Researcher: The target is a bacterial PaaI family thioesterase: MPAMTPDQLHAFMAESFPQAAHMGFRIEELDDTRIRLRVPMHDRHLRPGGTVSGPTLMWTVDCAFYLLIMGRIGPVALAVTTNLNINFMRKPEPVDVLAEARLLKLGRTLAVGDVTLFSDGKADPVAHATITYAIPTR

The starting minibinder is: SELKKLYEYFFALEFISGIANELLEEGDEKLLEPIREFAAKYRYSGLSSEEAKEKLIEELGGNEKMYKIIIKHFKKMSKKFDEYFNQ

Backbone model:
């Protein structure tokens, strides 16, 4: 069972990180090893030409993994990203972005996972990333 | 300009993660811990990479190794930022 529920995570983000909460993300699924996150897209997230920008996708990757880790082990404000590698695979349409993050390893000092990004309504991913956090030694 | 804030987030993330990764690879937990604290303090704050550099130097730049690492990774990120915007 997760250490924090979706409601607790949303409340924590609204209090601790209001700019992130302002993005309007919603946790759709959460368990001990995975999260499904929905982020609505607006004109302000698009590059010229109307596709979702790379930085928006990278933000979504980091946010999804951060929420997953806190869901697993509680509020870990002291997690720092040490690596985020993203592959952009398809043009992201100007619709909601769906992130499916997986926790691949949770060690004493490192959390390692990956995140797959989708445009809502499309089966093929638009991006995939690997991500590592350095967390306080447990 | 919310897209600009997302670009600034991206480059600040690259900058800070580069510092953290180098300290992690060297096993320098004494210097890595304040980087974790910095990241927690400013996560999702909209802080630009220039503002992050200024704050990192102010808070941690008294340590010579940390100062050099901050400058090194800021330069690396700045080159990437210039290339991204087609300098």
């Amino acid at each position: 069972m997760p250490a924090m529920t979706p409601d607790q995570l949303h409340a924590f983000m609204a209090e601790s990180f209001p700019q992130a909460a302002h993005m309007g993300f919603r946790i759709e699924e959460l368990d001990d090893t995975r999260i499904r996150l929905r982020v609505p897209m607006h004109d302000r997230h698009l590059r010229p030409g109307g596709t979702v920008s790379g930085p928006t996708l990278m933000w979504t990757v980091d946010c999804a993994f951060y929420l997953l880790i806190m869901g697993r082990i509680g509020p870990v404000a002291l997690a720092v990203t040490t690596n985020l590698n993203i592959n952009f695979m398809r043009k992201p349409e100007p619709v909601d972005v769906l992130a499916e993050a997986r926790l691949l390893k949770l060690g004493r000092t490192l959390a390692v996972g990956d995140v797959t990004l989708f445009s809502d309504g499309k089966a093929d991913p638009v991006a995939h990333a690997t991500i590592t956090y350095a967390i306080p030694t447990r | 300009s919310e897209l600009k804030k997302l670009y600034e987030y991206f480059f600040a993330l690259e900058f800070i993660s580069g510092i953290a990764n180098e300290l992690l690879e060297e096993g320098d937990e004494k210097l890595l811990e304040p980087i974790r604290e910095f990241a927690a303090k400013y996560r999702y704050s909209g802080l630009s990479s220039e503002e992050a550099k200024e704050k990192l130097i102010e808070e941690l730049g008294g340590n010579e190794k940390m100062y050099k690492i901050i400058i090194k990774h800021f330069k690396k990120m700045s080159k990437k930022f210039d290339e991204y915007f087609n300098q």

Modeller: All structures and binding effects here are computed estimates, untested by experiment.

Researcher: The first trial puts tyrosine in place of the binder's Glu2, which salt-bridges to target Arg44, and alanine in place of Ser45, whose backbone hydrogen-bonds to target Gln19. Does it attach better?

Modeller: No, it is predicted to attach about as before, so the starting design remains the current lead. Tyr2 packs against target Arg44 and His45, perhaps offsetting the lost salt bridge, while Ala45 only grazes Gln19.

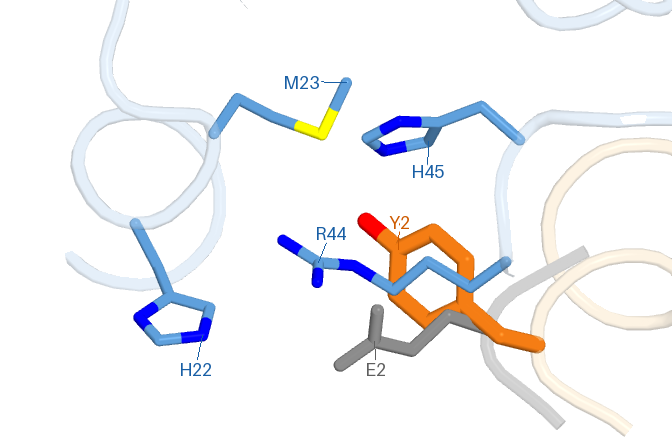
Tyrosine replacing Glu2 near target Arg44 and His45, with the old side chain gray, the new orange and target residues blue. Each close-up shows one of several predicted models, with close polar atoms joined by dashes; the text goes by what most predictions agree on, which may be fewer bonds.

Researcher: Binder Ala40 touches target Ala77 and Leu78. Binder Tyr44 nestles among target Met13, Phe17, Ala20, Trp59 and Tyr66, hydrogen-bonding to Asp62. Would methionine in place of Ala40 and threonine in place of Tyr44 strengthen the grip?

Modeller: No, the predicted grip weakens greatly, and no reliable pose emerges. Threonine probably underfills the aromatic pocket, though methionine could also crowd its neighbours.

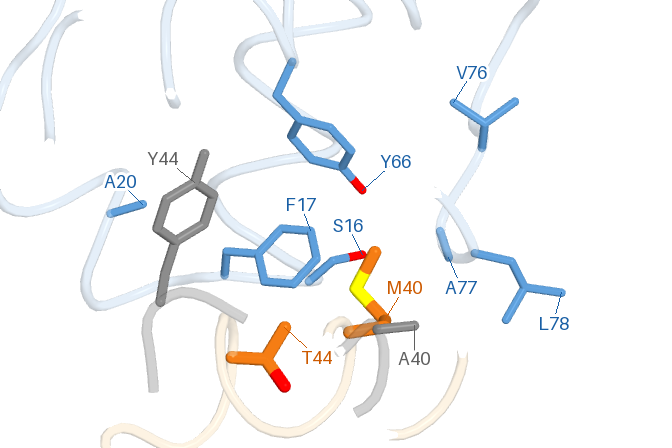
Methionine at 40 and threonine at 44, overlaid on the lead's pose near target Phe17, Tyr66 and Leu78.

Researcher: What's the likely effect of valine in place of Leu13, which touches target Thr81, and lysine in place of Arg43? That arginine lies against target Phe17 and Tyr66, salt-bridges to Asp62 and hydrogen-bonds to Ala79's backbone.

Modeller: A predicted loss in binding. Lys43 keeps the packing and salt bridge but loses the hydrogen bond, and Val13 scarcely reaches Thr81. Either shorter side chain could be responsible.

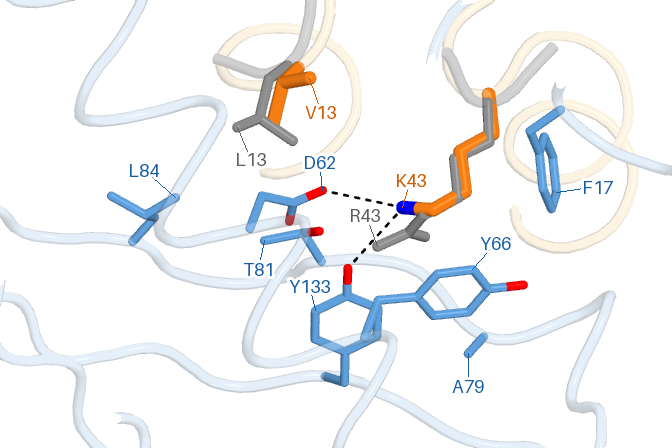
Lysine at 43 and valine at 13, with target Asp62, Ala79 and Thr81.

Researcher: Ile35 grazes target Val80, and Glu37 rests on target Leu78. Is attachment better with leucine in place of Ile35 and tyrosine in place of Glu37?

Modeller: No, it is predicted to attach less well. Tyr37 still meets Leu78, but Leu35 makes no lasting contact. The first helix also loses packing on target Thr56, Trp59 and Thr81, which may outweigh its new contacts.

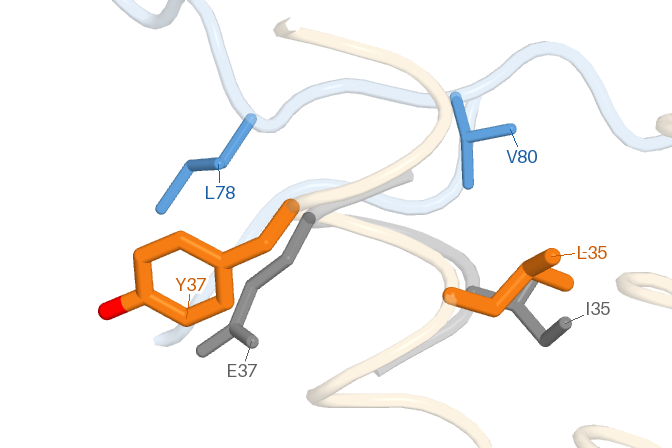
Tyrosine at 37 and leucine at 35, with target Leu78 and Val80.

Researcher: Would methionine alone in place of Glu37, beside target Leu78, strengthen the grip?

Modeller: No, modelled binding is far weaker, with no dependable pose. Methionine ordinarily suits a leucine neighbour, so the contacts don't explain this.

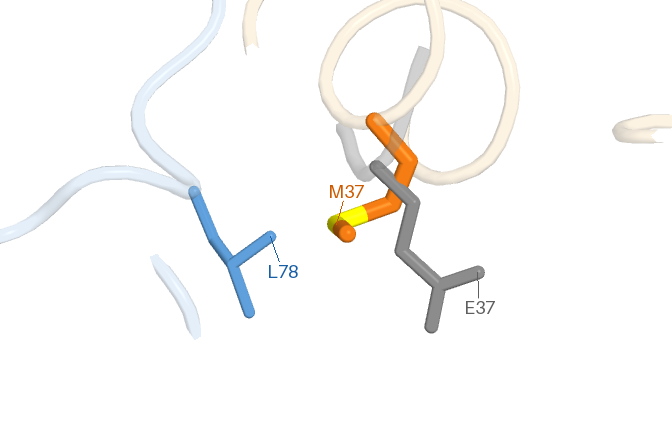
Methionine at 37, overlaid on the lead's pose beside target Leu78.

Researcher: Leu24 touches target Thr82 and Leu110. Arg36 lies along target Leu78, Val80, Ile135 and Pro136, hydrogen-bonding to Ile135's backbone. What should isoleucine in place of Leu24 and phenylalanine in place of Arg36 do?

Modeller: Likely reduce binding. Ile24 only brushes target Thr82 and Ala134. Phe36 gains Ala134 but loses Leu78 and the hydrogen bond. Binder Ala20 and Ala39 lose their packing on Val80, suggesting a poorer fit.

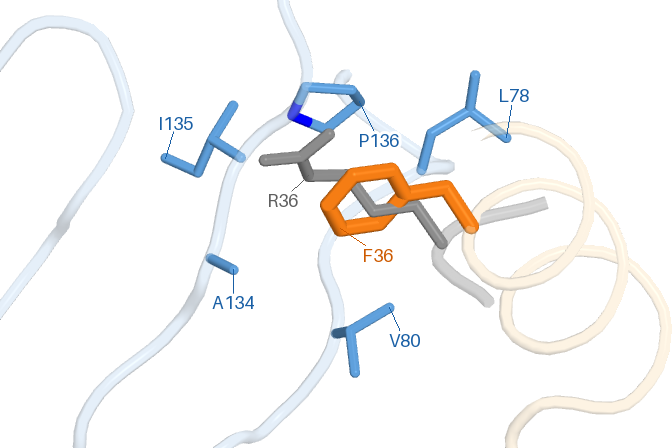
Phenylalanine replacing Arg36 among target Val80, Ile135 and Pro136.

Researcher: Does it attach better with histidine in place of Asn21, which touches target Thr82, and valine in place of Arg43, the partner of target Asp62?

Modeller: No, predicted attachment is far poorer, and the pose is uncertain. Valine has neither the reach nor the charge to pair with Asp62, although histidine may share the blame.

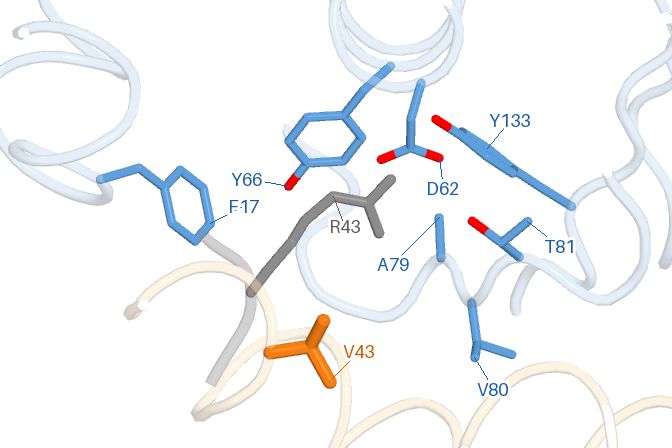
Valine replacing Arg43, overlaid on the lead's pose near target Phe17, Asp62 and Tyr66.

Researcher: Leu3 skims target Arg44, His45, Leu46 and Ser53, while binder Tyr44 fills the pocket beside target Asp62. Would lysine in place of Leu3 and phenylalanine in place of Tyr44 strengthen the grip?

Modeller: Yes, predicted binding strengthens, and this becomes the current lead. Lys3 packs against target Arg44 and hydrogen-bonds to Leu46's backbone. Phe44 gives up the Asp62 hydrogen bond but keeps the pocket packing and adds target Cys63. This largely nonpolar pocket may not need a hydroxyl, though either substitution could supply the gain.

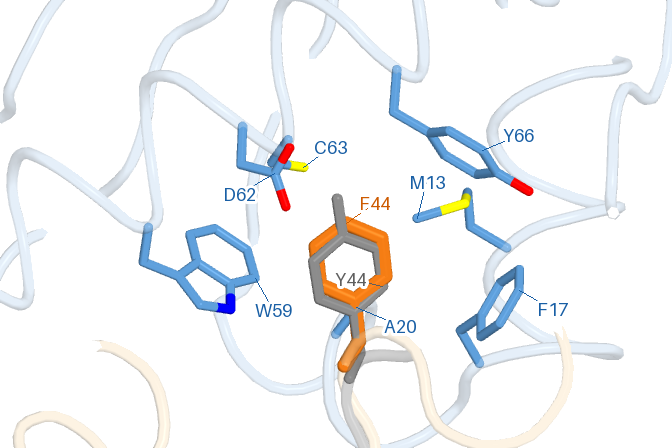
Phenylalanine replacing Tyr44 among target Phe17, Trp59, Cys63 and Tyr66.

Researcher: What's the likely effect of phenylalanine in place of Leu24, against target Thr82 and Leu110, and valine in place of Ala39, against target Val80?

Modeller: A predicted loss in binding. Phe24 keeps Leu110 but trades Thr82 for target Thr109 and Ala134. Val39 still touches Val80, while binder Ala40 loses target Leu78. The added bulk may disturb the fit, despite new hydrogen bonds from Arg36.

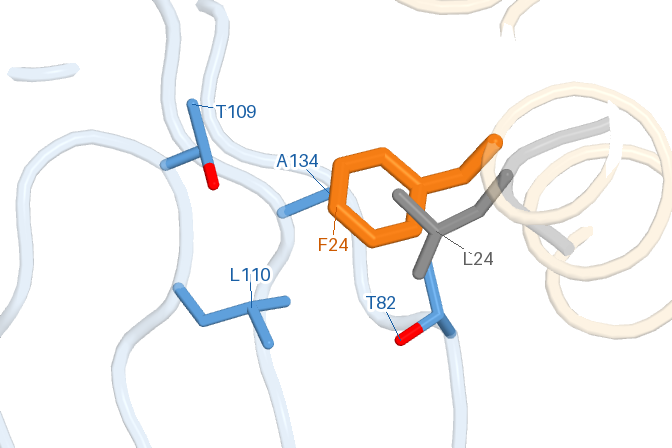
Phenylalanine replacing Leu24 near target Thr82, Thr109 and Leu110.

Researcher: Does it attach better with tyrosine in place of that same Leu24 and isoleucine in place of Arg36, which spans target Leu78, Val80, Ile135 and Pro136?

Modeller: No, it is expected to attach far less well. Ile36 adds target Ala79 and Ala134, but Tyr24 retains only Leu110. A ring may fit poorly at 24, though the pairing leaves that unproven.

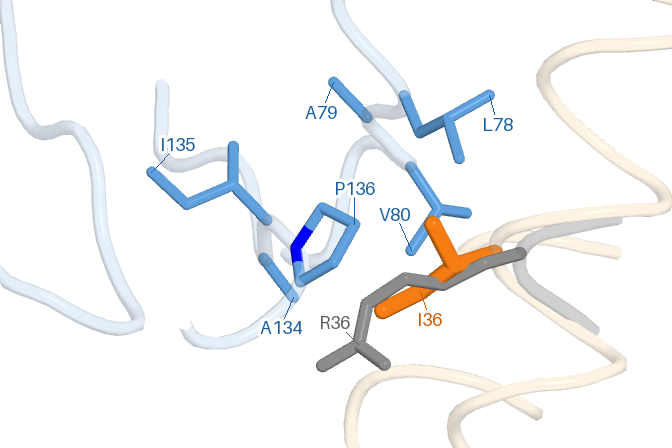
Isoleucine replacing Arg36 among target Leu78, Val80 and Pro136.

Researcher: Would methionine in place of Arg36, on that same patch, and tyrosine back in place of the pocket's Phe44 strengthen the grip?

Modeller: No, the modelled grip weakens. Met36 loses target Leu78, and Tyr44 regains its hydrogen bond to target Asp62 but loses Cys63. That fits a preference for phenylalanine without isolating it.

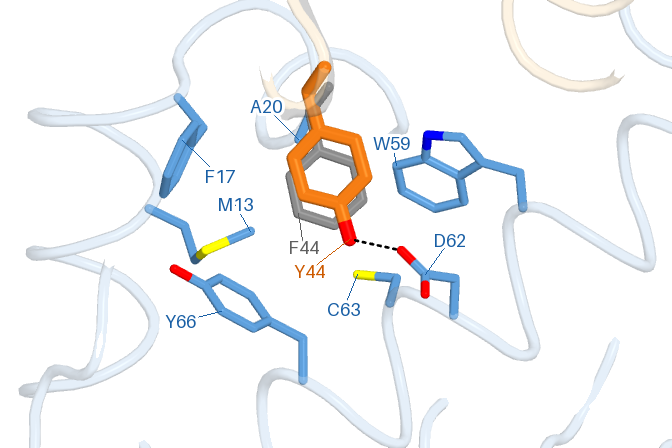
Tyrosine replacing Phe44 near target Trp59, Asp62 and Cys63.

Researcher: What should glutamate alone do in place of Leu24, against target Thr82 and Leu110?

Modeller: Likely cause a large loss in binding, with no trustworthy pose. Burying a charge against Leu110 is probably costly.

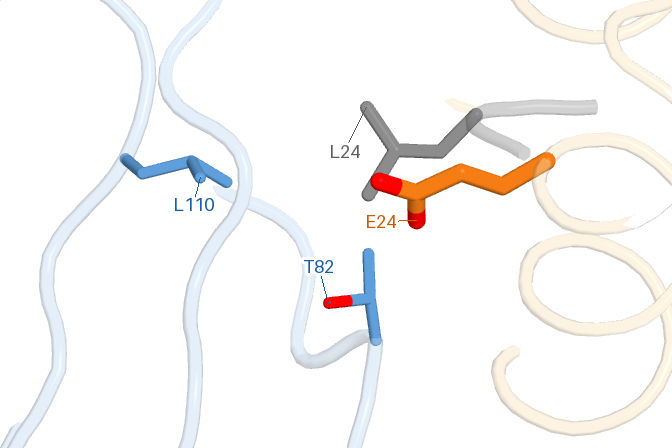
Glutamate replacing Leu24, with target Thr82 and Leu110.

Researcher: Is attachment better with serine in place of Asn21, on target Thr82, and alanine in place of Arg36, on the patch from target Leu78 to Pro136?

Modeller: Yes, it is predicted to attach better, making this the current lead. Ser21 keeps Thr82, Ala36 keeps Leu78, Val80 and Pro136, and binder Leu32 now reaches Pro136. Smaller side chains may let the helices settle closer, but neither substitution can be credited alone.

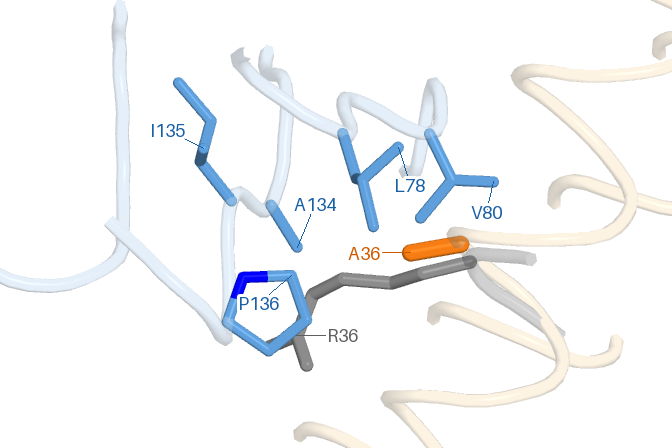
Alanine replacing Arg36 near target Leu78, Val80 and Pro136.

Researcher: Ile35 and Glu37 now only brush target Val80 and Leu78, respectively. Would valine in place of Ile35 and aspartate in place of Glu37 strengthen the grip?

Modeller: No, predicted binding weakens. Val35 has no persistent contact, and Asp37 still brushes Leu78. Such small changes explain little, though both new residues are poorer helix formers.

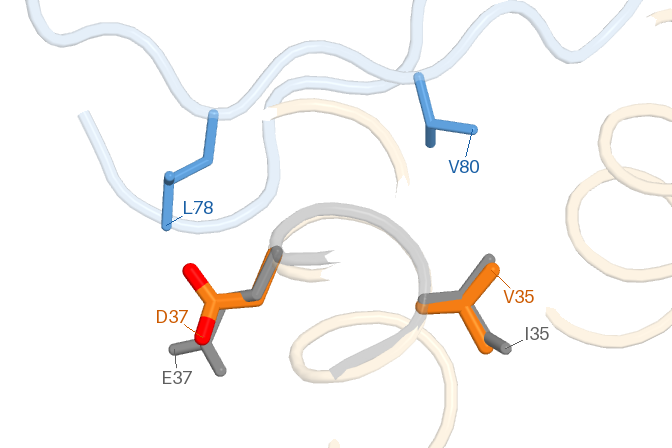
Aspartate at 37 and valine at 35, with target Leu78 and Val80.

Researcher: What's the likely effect of glutamine in place of Leu6, which packs against target His45, Thr56 and Trp59?

Modeller: A large predicted loss in binding. Gln6 swaps that packing for hydrogen bonds to target Ser53 and Arg44's backbone, while binder Glu2 loses its salt bridge and Lys3 its contacts. Polar bonds apparently cannot replace the nonpolar fit here.

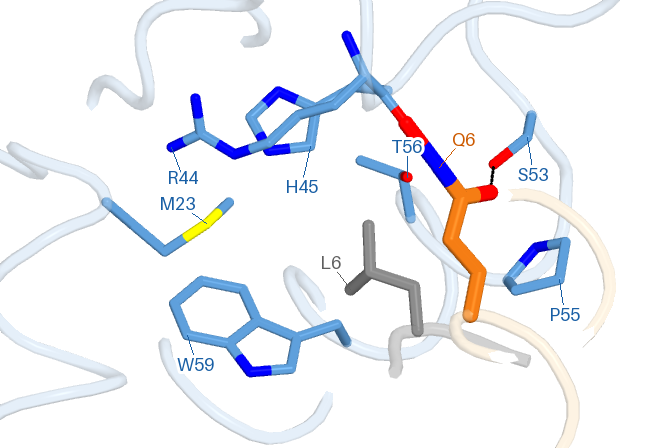
Glutamine replacing Leu6 near target Arg44, Ser53 and Trp59.

Researcher: Does it attach better with methionine in place of Phe10, which rests on target Pro55 and Met58?

Modeller: Yes, modelled attachment improves, and this becomes the current lead. Met10 touches the same residues, while binder Lys3 exchanges its hydrogen bond to target Leu46 for a salt bridge to Asp43. A flexible side chain may fit this nonpolar surface better than a rigid ring.

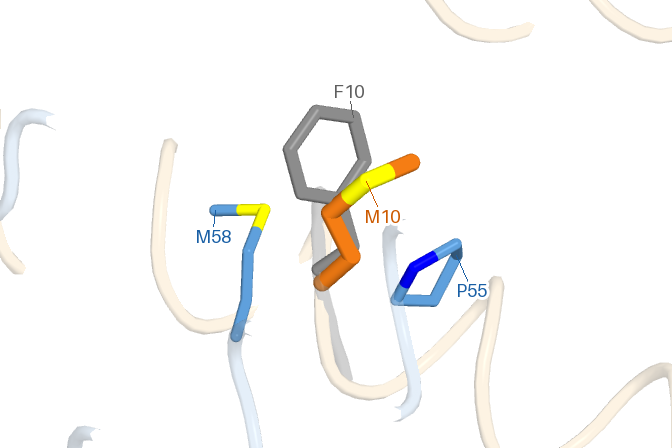
Methionine replacing Phe10 against target Pro55 and Met58.

Researcher: Binder Ala20 touches target Val80, and Arg43 now hydrogen-bonds to target Thr81 alongside its earlier contacts. Would proline in place of Ala20 and leucine in place of Arg43 strengthen the grip?

Modeller: No, the predicted grip is far weaker, without a credible pose. Proline may disrupt the first helix, and leucine cannot make arginine's polar bonds. Either could suffice.

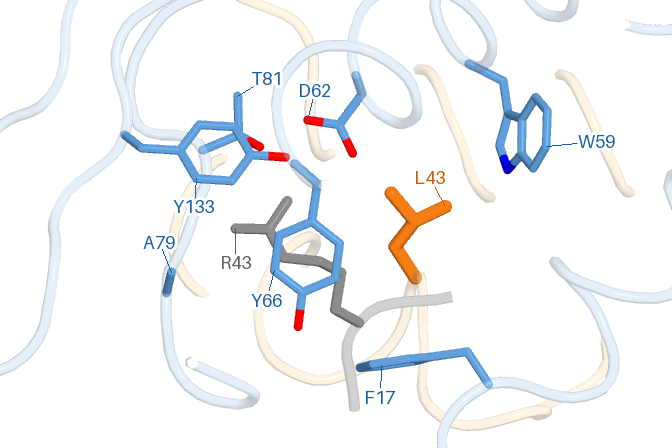
Leucine replacing Arg43, overlaid on the lead's pose near target Asp62, Ala79 and Thr81.

Researcher: Which design is best overall?

Modeller: The current lead, carrying Lys3, Met10, Ser21, Ala36 and Phe44. It has a confidently modelled interface and far better predicted binding than the start: SEKKKLYEYMFALEFISGIASELLEEGDEKLLEPIAEFAAKYRFSGLSSEEAKEKLIEELGGNEKMYKIIIKHFKKMSKKFDEYFNQ

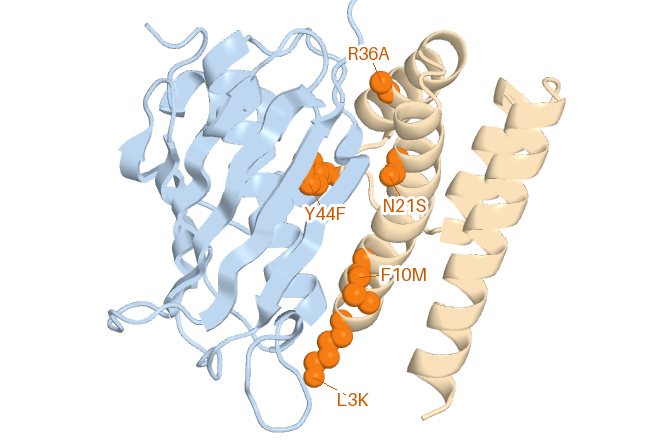
The final complex, with the target pale blue, the binder pale orange and substituted side chains as orange spheres.

Researcher: What does this target want from a binder?

Modeller: The predictions favor an aromatic ring at binder position 44, probably phenylalanine, in the pocket lined by target Phe17, Trp59 and Tyr66. Beside it, they favor arginine at 43, pairing with target Asp62 and hydrogen-bonding to Ala79 and Thr81. Both preferences rest on paired substitutions.

Single substitutions support leucine at 6 against target Trp59, methionine at 10 against Pro55 and Met58, and leucine at 24 against Thr82 and Leu110. Small residues at binder positions 20, 21, 36, 39 and 40 appear to suit the target surface around Leu78, Val80 and Thr82, while binder Glu2 and Lys3 complement target Arg44 and Asp43.

The predictions argue against glutamine at 6, glutamate at 24 and methionine at 37, and more tentatively against rings at 24, proline at 20 and shortening the side chains at 43 or 44.